The target was an ABM domain-containing protein.

Target sequence: MPYIAMNNFQVSADQAEQFEERWRKRRSFLQDVPEFEHFQLLRGDEQEGIVHYVSHSTWASKDAFIDWTHSDSFVQAHRGDPIPKGMLQGHPQLECFDVVHIAD

Starting minibinder sequence: SREEEKVRIFRKAKRYSPELAIFLVGLWPGYIEEEEVEELLREYLSEEAAEEFRRLVEEGDLEKILEILMKVFRRMGKDNPEFREYVERGRAFP

A model of the two together, with the target as the first chain:
């Protein structure tokens, strides 16, 4: 079953463009990861100075995602500078799902 | 290079505990704050351990940072809810 991992970020609105730029410049190595399928960075509406972002990834299976989190590629994807102070409100929150139905 | 050192340290941590390795990866982007680790070290080890951690971070000594993290992990255990919450933050990479 395909598997989706979503990381939820609450980003200060005055740093939202900088947050998006970090993702655009990022070298992820995901193209080489076995059974990785798709990635999207999603932006919600601004509410009270905070923009909700979701990093949305699709995997061929749950095992493919878990294996990736145990791999060298996982570490190599994220060796840039630390997140600037104040950019995130709180910490990222992960949600994961099996894909149980796909419509035409 | 620093990237190669991080991979080597990740592999070393993973041989000890996959969860500890993911915890470590959560530290590098700041999903787990250094100050939060200092508080954890005070709670489970000592003030001296927290001070040593701060010095090791300033020095960039990844080997010794891992050693002190292994000590706190042994005290907390892999099933500790607080430890598991930090591990989840480490999984926040795409």

All structures and binding effects here were computed rather than measured, so they may be mistaken.

The first variant combined p.Pro18Tyr and p.Phe93Tyr, and my guess from the predictions was that binding stayed about the same. Binder Tyr18 kept proline's contact with target His70 and added hydrogen bonds to Thr69. Binder Tyr93 reached target Trp23 and Ala77 but lost a backbone hydrogen bond to Asn7. With a salt bridge to target Arg79 also gone, gains and losses may have cancelled. Neither edit was kept.

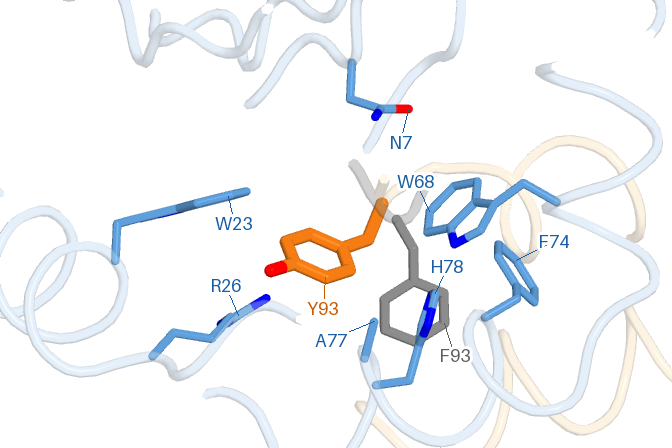
The p.Phe93Tyr edit, with the old side chain gray, the new one orange, and target residues including Trp23, Ala77 and His78 blue. Here and below, any dashes link polar atoms that lie close in one sampled model; a bond that most other predictions lack is treated as absent in the text.

The p.Glu85Met variant, modelled with the target, was seemingly a far weaker binder and was dropped. Glu85, in the binder's sixth helix, had only grazed target His91. The methionine variant could not be placed reliably, and the contacts did not explain why losing this charge cost so much.

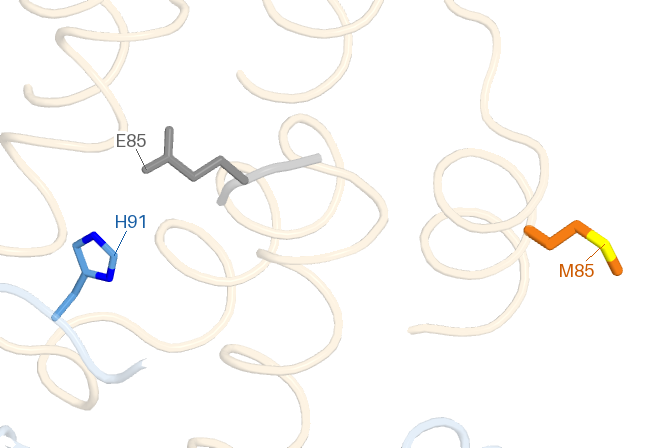
The p.Glu85Met variant overlaid on the earlier pose, beside target His91.

Checked in silico, p.Glu3Lys looked like an upgrade and became the best design so far. Glu3, in the binder's first helix, had formed a salt bridge with target Arg79. Lysine gave that up, but still lay against Arg79 and hydrogen-bonded to it through the binder's backbone. Pairing opposite charges was apparently not essential here.

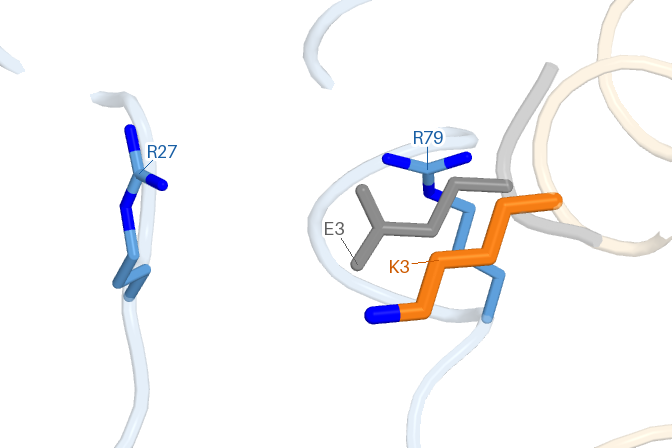
The p.Glu3Lys edit with target Arg27 and Arg79.

Next came p.Gly90Ala with p.Pro94Ile, and my reading of the prediction was much weaker binding. Binder Gly90 had brushed target Phe74 and His78, while the binder's last residue, Pro94, rested on target Arg26 and His78. No dependable binding arrangement emerged, and both edits were discarded. Glycine and proline have unusual backbone preferences, so either replacement might have reshaped the tail.

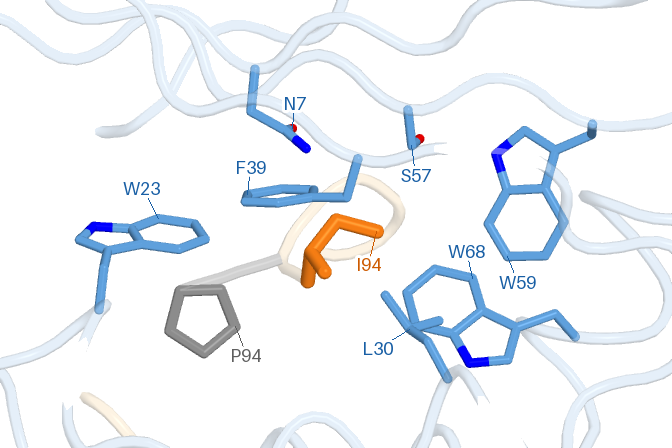
The p.Pro94Ile edit overlaid on the earlier pose, near target Trp23, Phe39 and Trp68.

Modelled in complex, the variant with p.Pro18Ala and p.Pro94Thr seemed a weaker binder and was set aside. Ala18, in the binder's second helix, still touched target His70. Binder Thr94 traded proline's packing against target Arg26 and His78 for a backbone hydrogen bond to Arg26. That lost packing was a plausible cause, though either edit could have contributed.

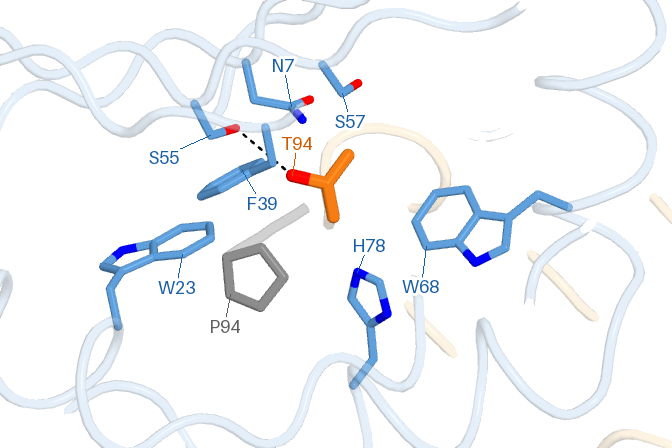
The p.Pro94Thr edit near target Trp23, Trp68 and His78, with the old binder overlaid on the new pose.

A computational check of p.Trp28Val with p.Glu88Leu suggested a large downgrade. Binder Trp28 had lightly touched target Val75, His78 and Pro82, and binder Glu88 had leaned on target Leu94. The variant's position on the target was too uncertain to interpret, so the cause remained open. Neither edit stayed.

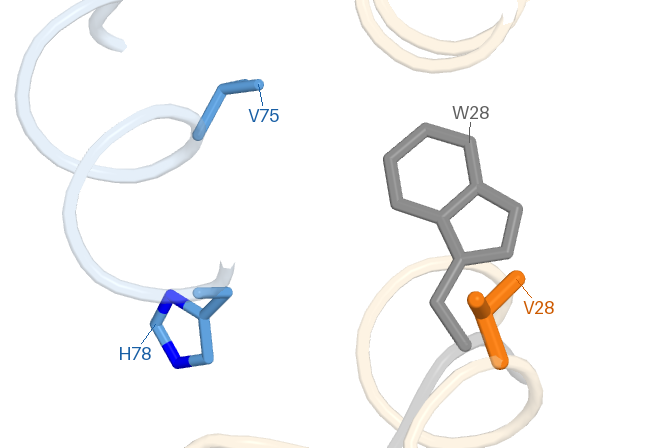
The p.Trp28Val edit beside target Val75 and His78.

For p.Pro29Ala, my guess from the model was stronger binding, and the edit was carried forward. This second-helix position kept its backbone-to-backbone hydrogen bond with target Ile83. Elsewhere, binder Lys6 and Glu85 gained hydrogen bonds to target Arg79 and His91, respectively, and binder Pro94 reached target Phe39. Alanine suits a helix better than proline and may have let the binder settle more comfortably.

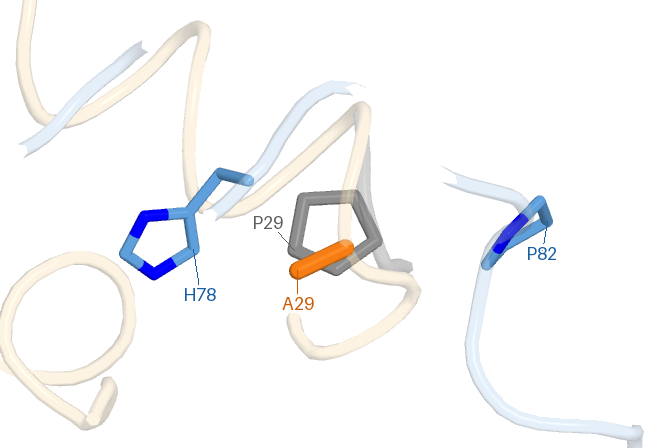
The p.Pro29Ala edit beside target His78 and Pro82.

The p.Arg89Tyr variant, modelled on the target, seemed no different as a binder and was not adopted. Both side chains lay against target His91 from the binder's sixth helix. Binder Glu36 replaced Glu85 as that histidine's hydrogen-bond partner, perhaps an even trade, and added packing between binder Trp28 and target Val75 brought no clear benefit.

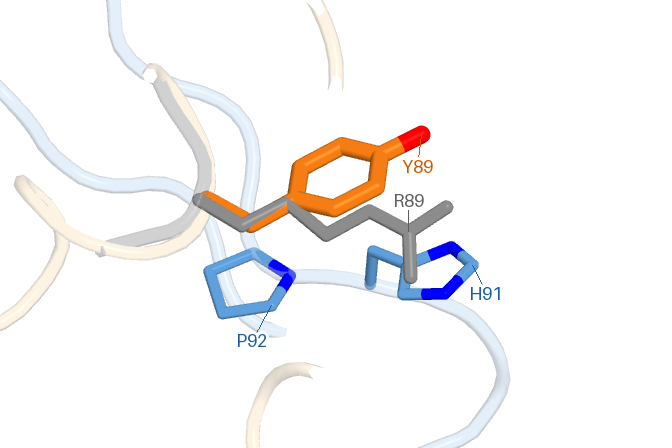
The p.Arg89Tyr edit with target His91 and Pro92.

Tested together in silico, p.Arg91Ile and p.Phe93Val looked like an improvement, giving the new best design so far. In the binder's tail, Ile91 kept arginine's contacts with target Phe65, Thr69 and Leu94 and added a backbone hydrogen bond to Asn7. Binder Phe93 had touched target Arg26, Trp68, Ala77 and His78, whereas valine sat against Ser57 and Trp68. Compact nonpolar side chains may have suited this largely hydrophobic patch, but neither edit could be credited alone.

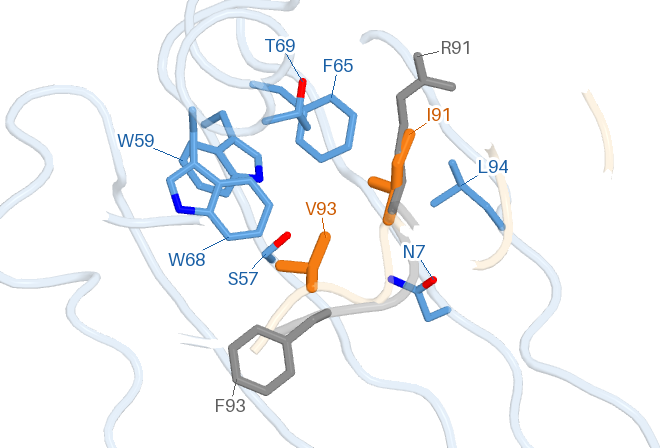
The p.Arg91Ile and p.Phe93Val edits among target Asn7, Ser57, Phe65, Trp68 and Leu94.

My reading of the p.Phe10Gln prediction was that binding weakened sharply. From the binder's first helix, Phe10 had spanned target His70, Phe74 and Val75. Glutamine retained only Val75, and contacts with target Arg79 slipped elsewhere. A flexible polar side chain was probably a poor substitute for the broad, greasy ring, so phenylalanine stayed.

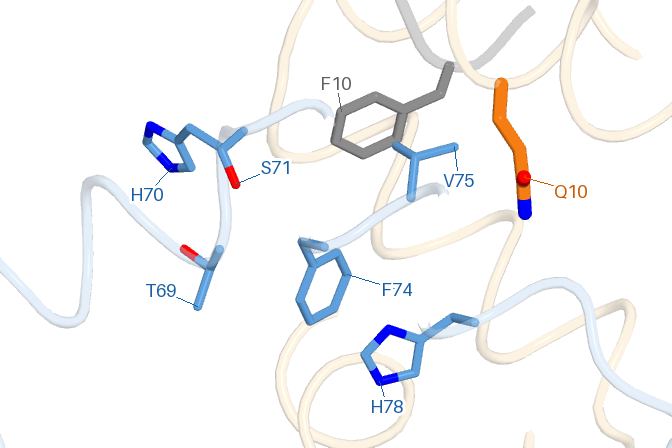
The p.Phe10Gln edit facing target His70, Phe74 and Val75.

In the modelled complex, p.Gly30Val seemingly made a much weaker binder and was rejected. Gly30, in a binder loop, had made only glancing contact with target Pro82 and Ile83. The valine variant found no convincing placement, perhaps because its branched side chain crowded the site or resisted the loop's turn.

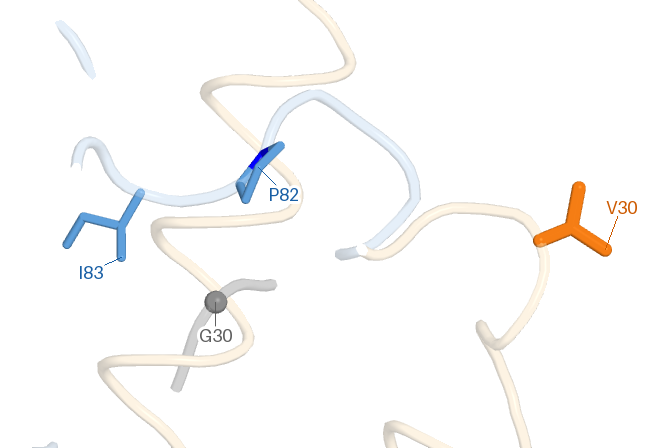
The p.Gly30Val variant overlaid on the earlier pose, beside target Pro82 and Ile83.

Checked computationally, p.Arg11Leu looked like a major downgrade and was left behind. Arg11, in the binder's first helix, had formed a salt bridge with target Asp72. Leucine, shorter and uncharged, made no lasting target contact, and the binder's tail contacts also shifted. This charge pair apparently mattered more than the one given up at position 3.

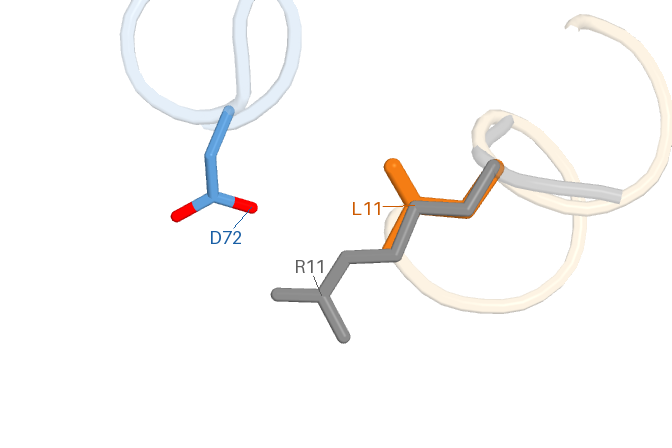
The p.Arg11Leu edit opposite target Asp72.

With p.Arg2Glu and p.Arg89Tyr together, my guess from the predictions was stronger binding, and both joined the best design so far. Binder position 2 had no persistent target contact before or after, and Tyr89 lay against target His91 as arginine had. Elsewhere, binder Phe10, Trp28 and Ala29 gained packing against target Ser71, Val75 and His78, respectively. Glutamate near the start of a helix can stabilize it, which may have helped. However, tyrosine's earlier neutral result came with a different tail, so the credit remained uncertain.

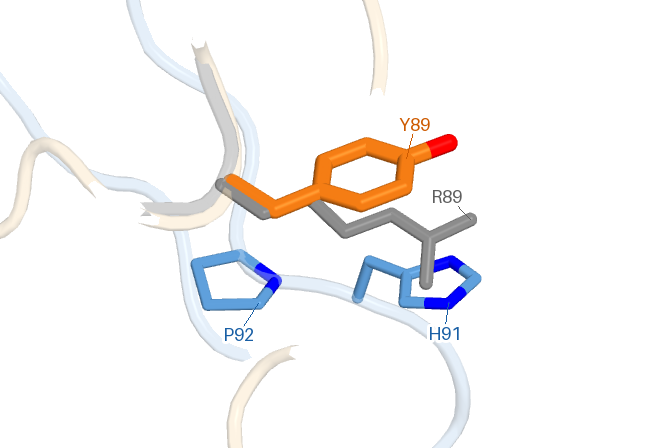
The p.Arg89Tyr edit beside target His91 and Pro92.

The p.Glu36Asp variant, modelled with the target, appeared to bind about equally well and was not kept. From the binder's third helix, the shorter aspartate preserved the hydrogen bond to target His91 but lost the packing against it, suggesting that this packing contributed little.

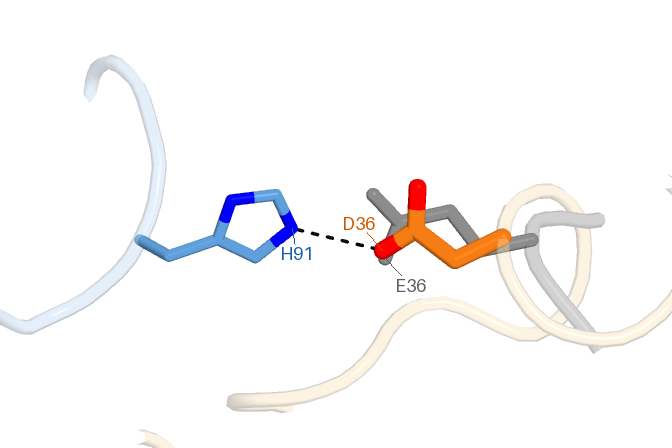
The p.Glu36Asp edit next to target His91.

In silico, p.Val25Lys looked like a steep drop in binding and was discarded. Val25, in the binder's second helix, had nestled among target Phe74, Val75 and His78. Lysine touched only Phe74, adding a hydrogen bond to its backbone, while the binder's first helix lost contacts with target Arg79. A long, charged side chain probably fitted poorly into this snug, mostly nonpolar spot.

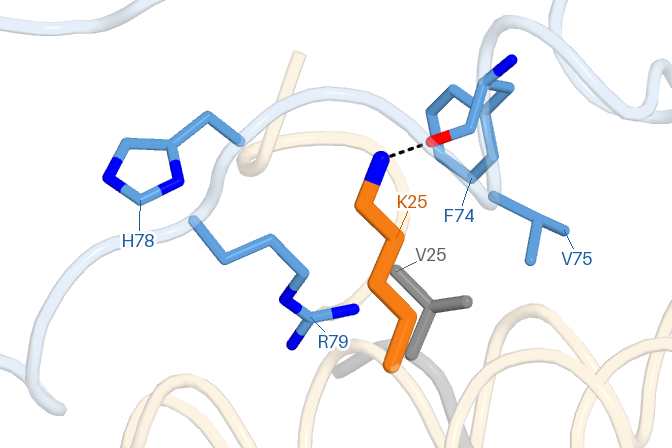
The p.Val25Lys edit among target Phe74, Val75, His78 and Arg79.

I took the prediction for p.Lys6Asn to mean weaker binding, and lysine stayed. Binder Lys6 had lain along target Arg79 and hydrogen-bonded to its backbone. Asparagine, likely too short to do the same, merely skimmed target Val75. Binder Lys3 and Val7 also lost interactions with that arginine.

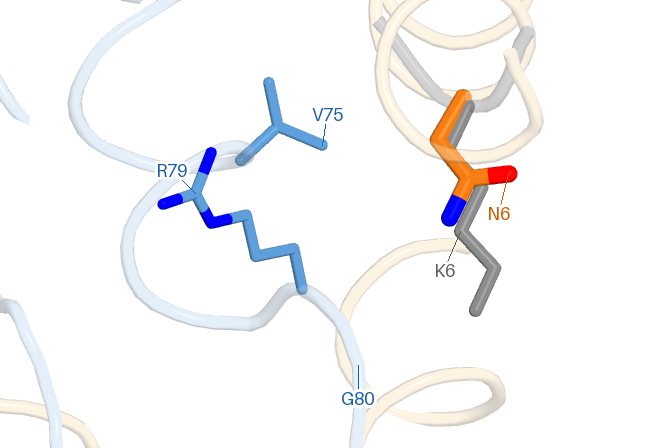
The p.Lys6Asn edit near target Val75, Arg79 and Gly80.

Modelled as a single edit, p.Pro18Tyr seemingly gave a weaker binder and was dropped. Tyrosine kept proline's contact with target His70 and added packing and a hydrogen bond at Thr69. But binder Lys3 and Lys6 lost their hydrogen bonds to target Arg79, and Lys3 sat close to its positive charge. Those distant costs may have outweighed the local gain.

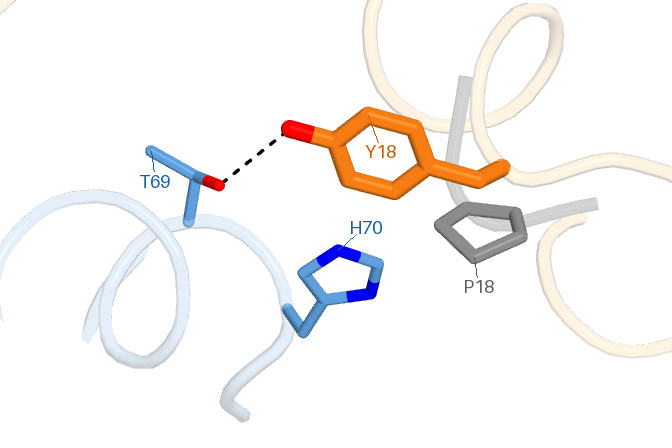
The p.Pro18Tyr edit beside target Thr69 and His70.

Checked in silico, p.Tyr89Ile looked like a downgrade and was not retained. Isoleucine still touched target His91, so the contacts offered no clear explanation. Possibly the flat groups of tyrosine and arginine lay against the histidine ring better than a branched side chain could.

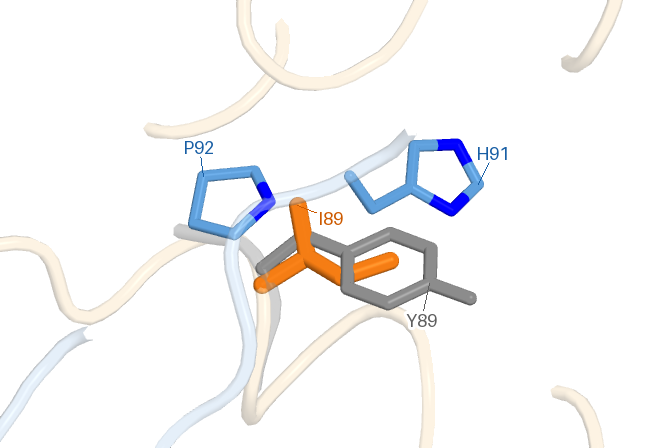
The p.Tyr89Ile edit with target His91 and Pro92.

For p.Tyr89Phe, my guess from the model was essentially unchanged binding. Phenylalanine rested on target His91 just as tyrosine had, suggesting that the hydroxyl group added little. Tyrosine stayed.

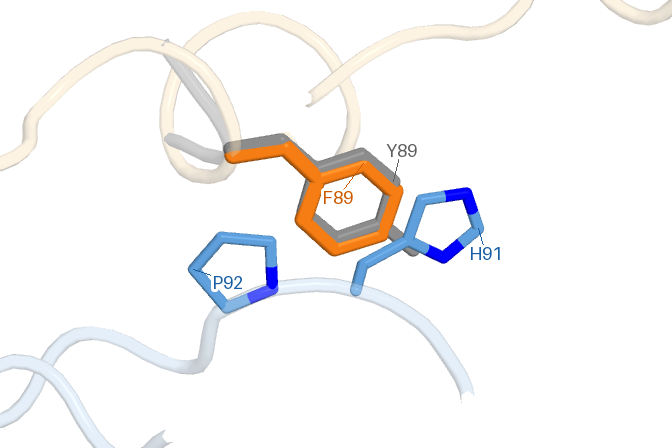
The p.Tyr89Phe edit with target His91 and Pro92.

The best design overall carried p.Arg2Glu, p.Glu3Lys, p.Pro29Ala, p.Arg89Tyr, p.Arg91Ile and p.Phe93Val. It was predicted to bind far better than the starting design, with a confidently modelled interface.

Final sequence: SEKEEKVRIFRKAKRYSPELAIFLVGLWAGYIEEEEVEELLREYLSEEAAEEFRRLVEEGDLEKILEILMKVFRRMGKDNPEFREYVEYGIAVP

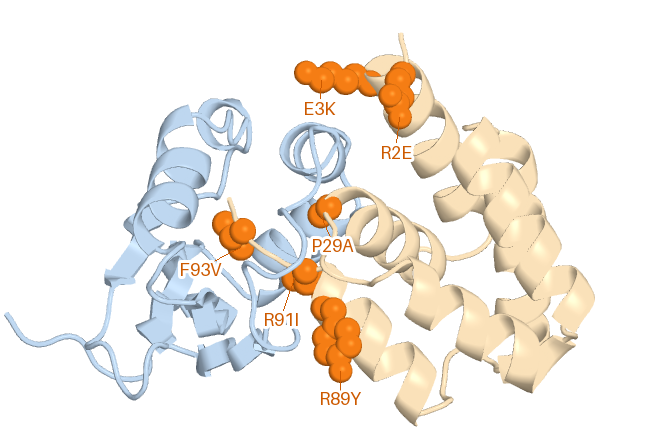
The final complex, with the target pale blue, the binder pale orange and the changed side chains as orange spheres.

The predictions favored a binder that covered target Phe74 and Val75 with nonpolar side chains, notably an aromatic ring at binder position 10 and a compact valine at 25. Around that core, they favored long, positive side chains, with binder Arg11 pairing with target Asp72 and binder Lys3 and Lys6 lying against target Arg79. Alanine was preferred to proline at binder position 29, where the backbone bonded to target Ile83.

Against target His91, the models accepted either acidic residue at binder position 36 and preferred an aromatic ring to isoleucine at 89. In the binder's tail, they favored Ile91 and Val93 as a pair, with their backbones bonded to target Asn7 and their side chains against target Phe65 and Trp68.

The predictions argued against polar replacements at binder positions 10 and 25, shortening Lys6, removing the charge of Arg11 or Glu85, and adding bulk at Gly30 or Pro18. Keeping binder Trp28, Glu88, Gly90 and Pro94 also looked prudent, though that evidence came only from paired edits.